The target is a HicB family protein from Candidatus Roizmanbacteria.

Target sequence: METRILNYKIVIEKEKDDFVAYCQVLGLSDYGKTIDQALKRMKDLIKFHVELLTDSGYAVPVEKESSTLITSVEIPVSSSIKFSYV

Starting minibinder: QLYWKRVNIPMTLDGKTYTATLIALDDDGNIVAARLRDENGDEFYVRLEKTPDGKYKAIKIFR

Nothing here has been measured; every structure and every effect on binding is a prediction.

The first mutant, R35→Q + V46→I + F62→A, is predicted to preserve binding. The binder gives up the salt bridges from R35 to target D30 and from K60 to target E51, along with the packing of F62 against target F48 and E51. Other contacts may compensate: its R6 picks up target D30, and its L2 reaches target L53 and Y58. The starting design stays.

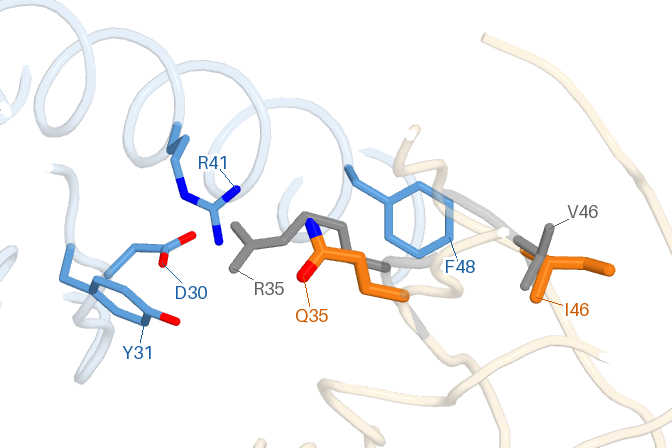
R35→Q and V46→I near target D30, Y31, R41 and F48, with old side chains gray, new ones orange and target residues blue. These views use one predicted model apiece and draw its polar contacts as dashes; the discussion ignores those that don't recur across predictions.

For L2→F + Y45→F + V46→Q, predicted affinity improves greatly. Binder L2 lay against target H49 and L52, whereas the larger ring spreads across target L52, L53, S56 and Y58. On the binder's fifth strand, F45 keeps the tyrosine's contacts with target D44, L45 and F48, and position 46 still only grazes the target. Better hydrophobic burial probably outweighs the lost contacts of binder K60 and F62, though no single replacement can take the credit. All three are carried forward.

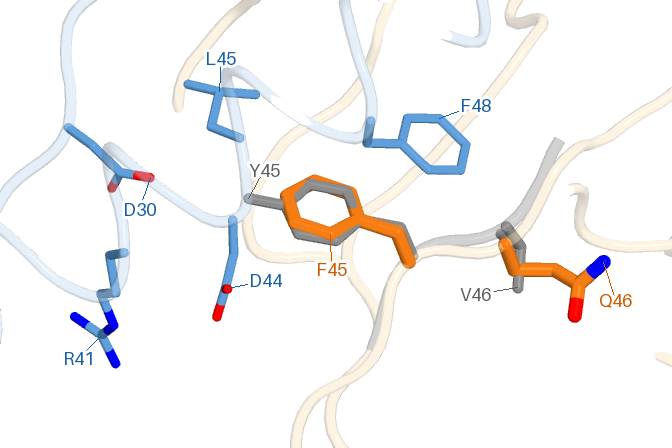
Y45→F and V46→Q beside target D30, R41, D44, L45 and F48.

With D27→S + F45→Y, computed affinity falls relative to the best design so far. Binder position 27 loses only a glancing contact with target Y58, and the restored tyrosine meets the same target D44, L45 and F48. Its hydroxyl may be costly to bury there, although the contacts do not show a penalty.

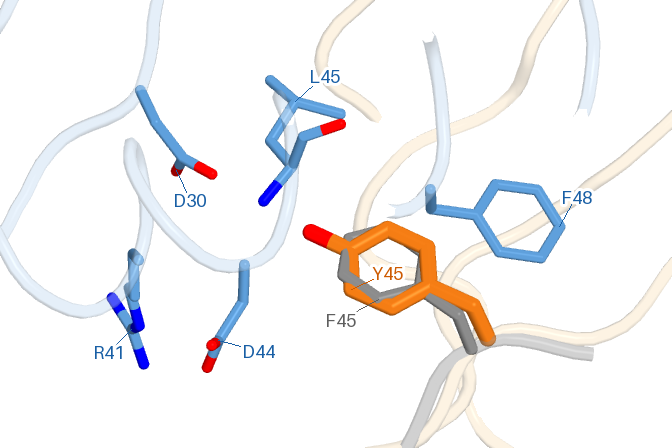
F45→Y among target D30, R41, D44, L45 and F48.

The Q46→F + F62→W mutant is modelled to bind worse. Binder F62 only brushed target D55, while the tryptophan lies against target K47, F48 and E51; position 46 remains peripheral. Binder K60 gains a salt bridge to target D55, but binder R37 approaches the like charge of target R41. That repulsion may contribute, but the added contacts otherwise leave the decline unexplained.

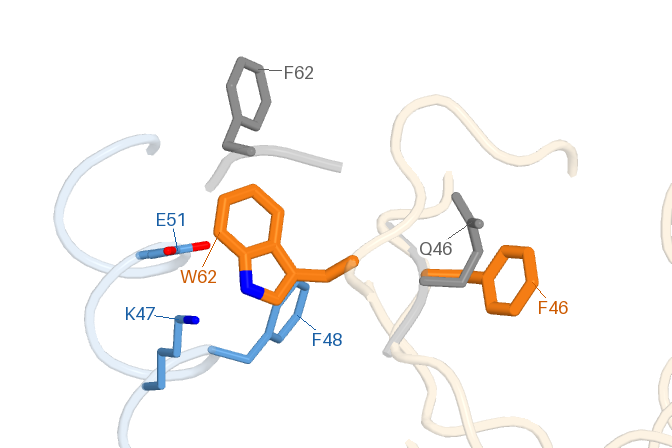
F62→W and Q46→F near target K47, F48 and E51, with the old binder laid onto the new pose.

Against the best design so far, L22→G + A33→M + R47→E is expected to bind far worse. The binder cannot be placed reliably, so only the old contacts offer clues. Glycine removes the side chain that covered target L45, methionine may crowd target F48, and glutamate puts a negative charge where arginine paired with target D55. Any of these could be responsible.

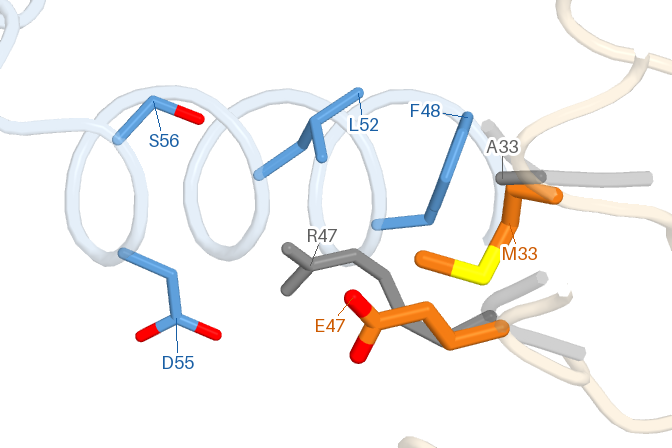
R47→E and A33→M with target F48, L52, D55 and S56.

Introducing F2→V + E43→K loosens predicted binding sharply. Valine reaches target H49 and L53 but gives up the ring's contacts with target L52, S56 and Y58. Meanwhile, the salt bridge from binder E43 to target R41 becomes an encounter between positive charges. Lost packing and repulsion probably both count.

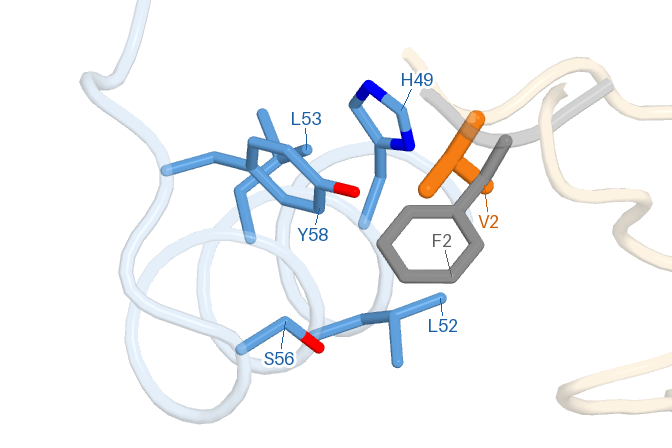
F2→V beside target H49, L52, L53, S56 and Y58.

For Q1→V + A24→V + F45→L, computed affinity declines steeply. The binder's first residue keeps its backbone hydrogen bond to target Y58, and position 24 still just skims target L52. The new leucine meets target D44, L45 and F48 as the ring did, but binder W4 loses its packing on target F48. This suggests that an aromatic ring at binder position 45 helps organize the hydrophobic cluster, although the valines may share the blame.

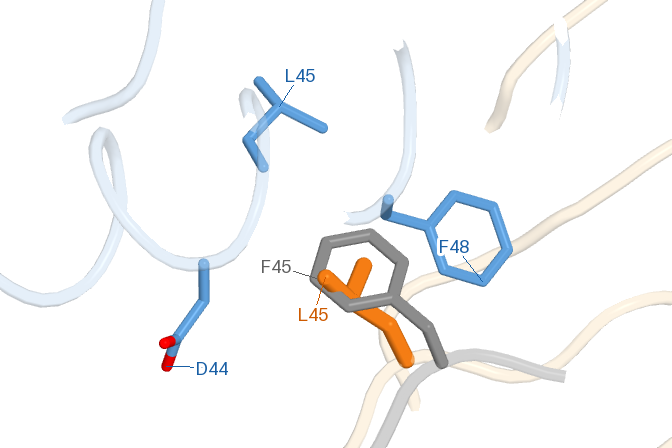
Binder F45→L against target D44, L45 and F48.

With L22→M + F45→Y + F62→E, predicted affinity falls. Binder L22 sat against target L45, whereas methionine only grazes that residue and target S29. Glutamate at binder position 62 finds no stable partner. Tyrosine at 45 again keeps its neighbours and again accompanies a decline, which strengthens the case for phenylalanine without isolating it.

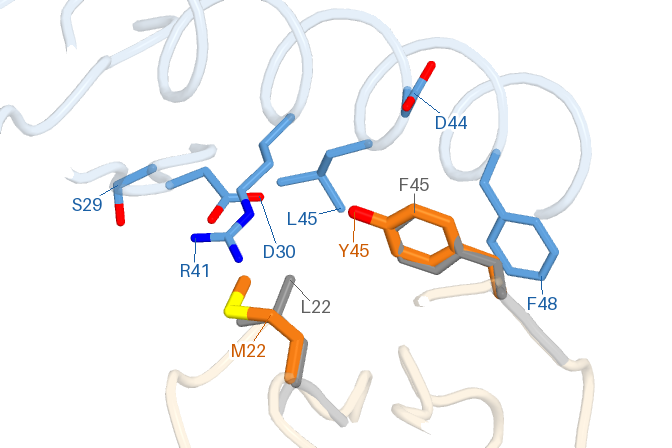
F45→Y and L22→M near target S29, D30, R41, D44, L45 and F48.

The D27→W + E43→K + I61→R mutant is modelled to bind far worse. Binder positions 27 and 61 lose only faint contacts, and binder F62 even regains packing on target F48 and E51. The conspicuous change, once more, is a lysine facing target R41 where glutamate made a salt bridge, so the charge reversal is the likeliest cause.

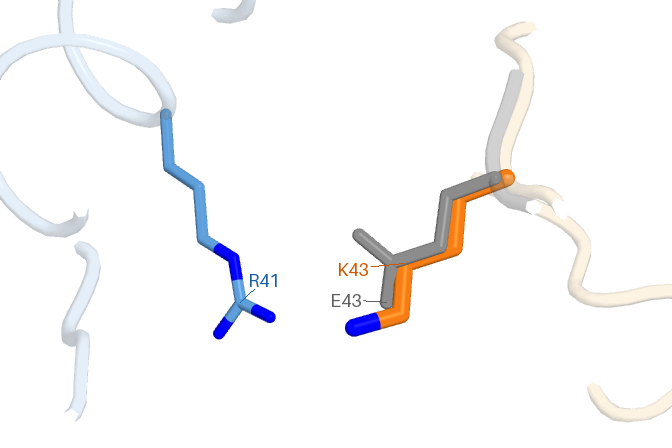
E43→K opposite target R41.

Compared with the best design so far, F2→Y + R35→E + I61→V is expected to bind much worse. Tyrosine keeps the ring's contacts and adds a hydrogen bond to target S56, while valine meets target D55. Binder position 35, however, leaves its salt bridge with target D30 and lies against target F48. Although binder R6 takes over that bridge, binder Q1, W4 and L22 lose contact with target Y58, L28 and L45, respectively. An acid near target D30 may unsettle the interface in a way that neutral glutamine does not.

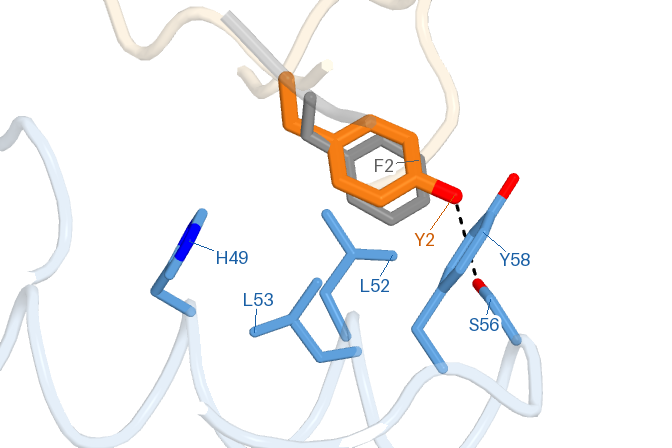
F2→Y among target H49, L52, L53, S56 and Y58.

Built into the best design so far, V32→Y + R35→E greatly weakens predicted binding. No dependable arrangement of the complex emerges. Binder V32 only brushed target L52, and tyrosine may be too bulky there. The replacement shared with the previous mutant, though, points again to trouble from turning the partner of target D30 into an acid.

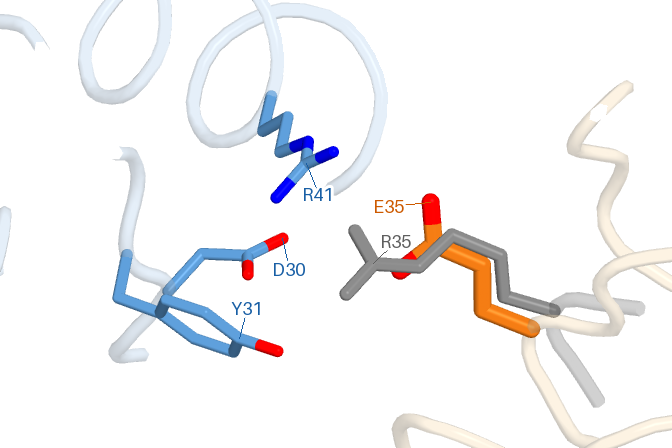
R35→E near target D30, Y31 and R41.

For Q1→S + R47→K, predicted affinity improves. Serine retains the backbone hydrogen bond to target Y58. Lysine keeps the salt bridge to target D55 and the packing on target L52 but leaves target F48, and binder I61 now settles against target F48 and E51. The slimmer cation may make room for that isoleucine. Both replacements are carried forward.

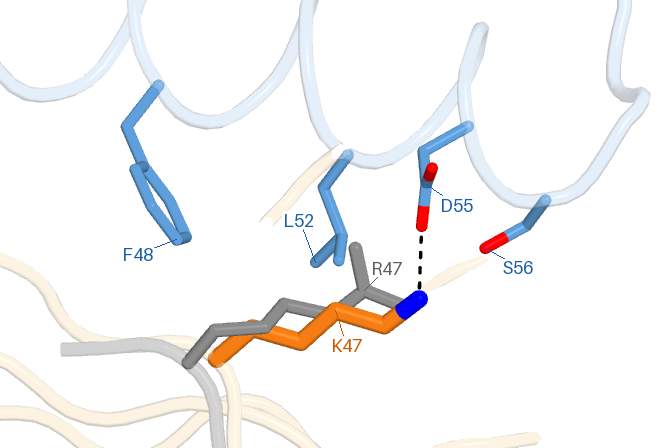
R47→K beside target F48, L52, D55 and S56.

With R6→H + L22→F, computed affinity falls below that of the updated design. Histidine still rests on target Y31 and phenylalanine on target L45, and binder A33 gains contact with target L52. The contacts do not explain the decline; the lost positive charge or a poorer fit of the rigid rings might.

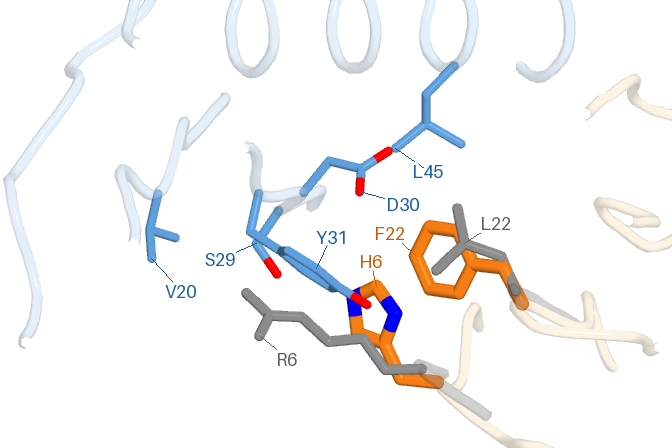
R6→H and L22→F near target V20, S29, D30, Y31 and L45.

The W4→Y + R63→H mutant is modelled to bind worse. On the binder's first strand, tyrosine preserves the hydrogen bond to target H49 and the packing on target L28 and L45, but no longer reaches target F48. Histidine gains target E51, while binder I61 loses target E51 and D55. The larger indole probably spans this hydrophobic patch better, though the shift at the binder's tail may also matter.

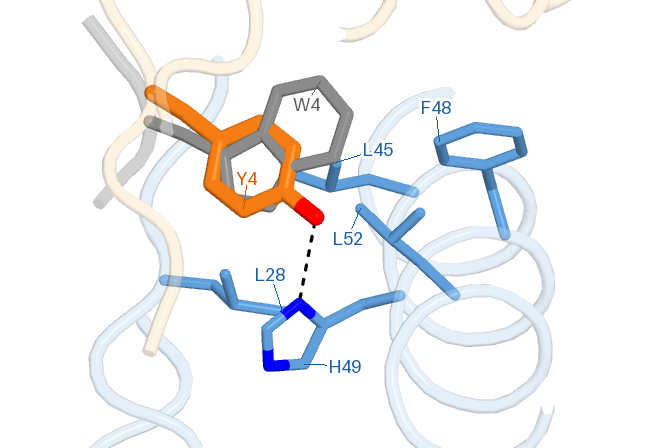
W4→Y among target L28, L45, F48, H49 and L52.

Relative to the best design so far, F2→I + R6→K is expected to bind about the same. Isoleucine trades target S56 for H49 but still covers target L52, L53 and Y58, and lysine lies on target Y31 as arginine did. Binder position 2 therefore seems to need hydrophobic reach more than aromaticity. Neither replacement is kept.

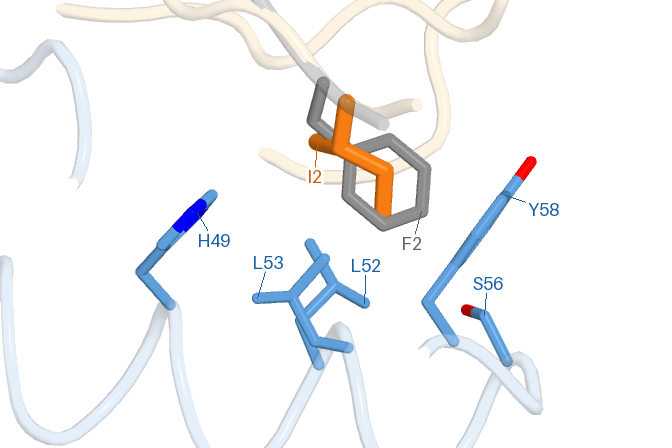
F2→I beside target H49, L52, L53, S56 and Y58.

Adding Y56→F + F62→Y + R63→T tightens predicted binding. Binder position 56 has no lasting target contact before or after, and position 62 keeps a backbone hydrogen bond to target D55. Threonine now rests against target E51, where arginine had no stable partner. That contact may help, but effects within the binder's own fold cannot be excluded. All three replacements are kept.

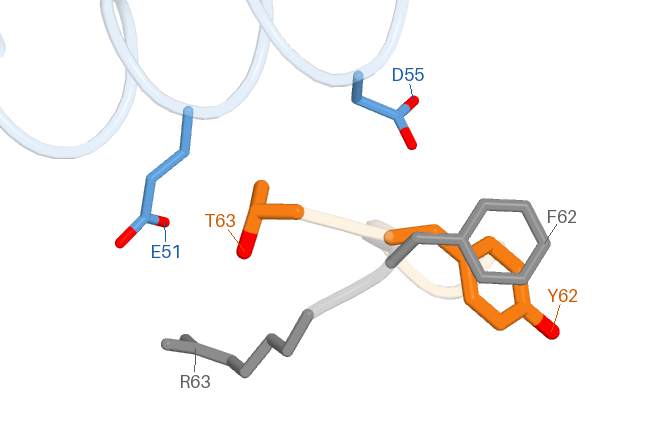
R63→T and F62→Y near target E51 and D55.

This mutant is the best design overall and is predicted to bind far better than the start, with a confidently modelled interface. It carries Q1→S + L2→F + Y45→F + V46→Q + R47→K + Y56→F + F62→Y + R63→T.

Final sequence: SFYWKRVNIPMTLDGKTYTATLIALDDDGNIVAARLRDENGDEFFQKLEKTPDGKFKAIKIYT

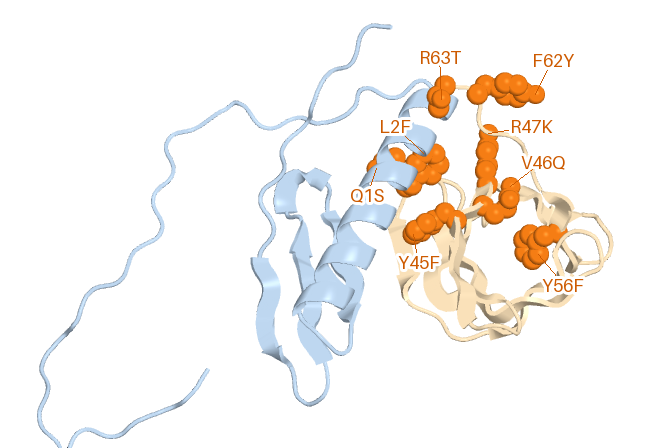
The final complex, with the target pale blue, the binder pale orange and side chains that differ from the start shown as orange spheres.

The predictions favor a binder that covers the target's hydrophobic helical face, formed by L45, F48, L52 and L53, and extends to target Y58. Because replacements always come in groups, each positional preference is an inference. On the binder, the favored core is tryptophan at 4, which also hydrogen-bonds to target H49, phenylalanine at 45, leucine at 22, a small alanine at 33, and phenylalanine or isoleucine at 2.

Around that core, the predictions favor complementary charges on the binder: glutamate at 43 for target R41, lysine at 47 for target D55, and arginine at 35 for target D30, though glutamine there is tolerated in one combination. A long cation at 6 suits target Y31. The binder's ends complete the interface, with backbone hydrogen bonds from positions 1 and 62 and packing from I61 and T63.

The changes to avoid are charge reversals at binder positions 35, 43 and 47, smaller side chains that give up core packing, and probably tyrosine at 45. Extra contacts from a bulkier residue do not by themselves mean better predicted binding.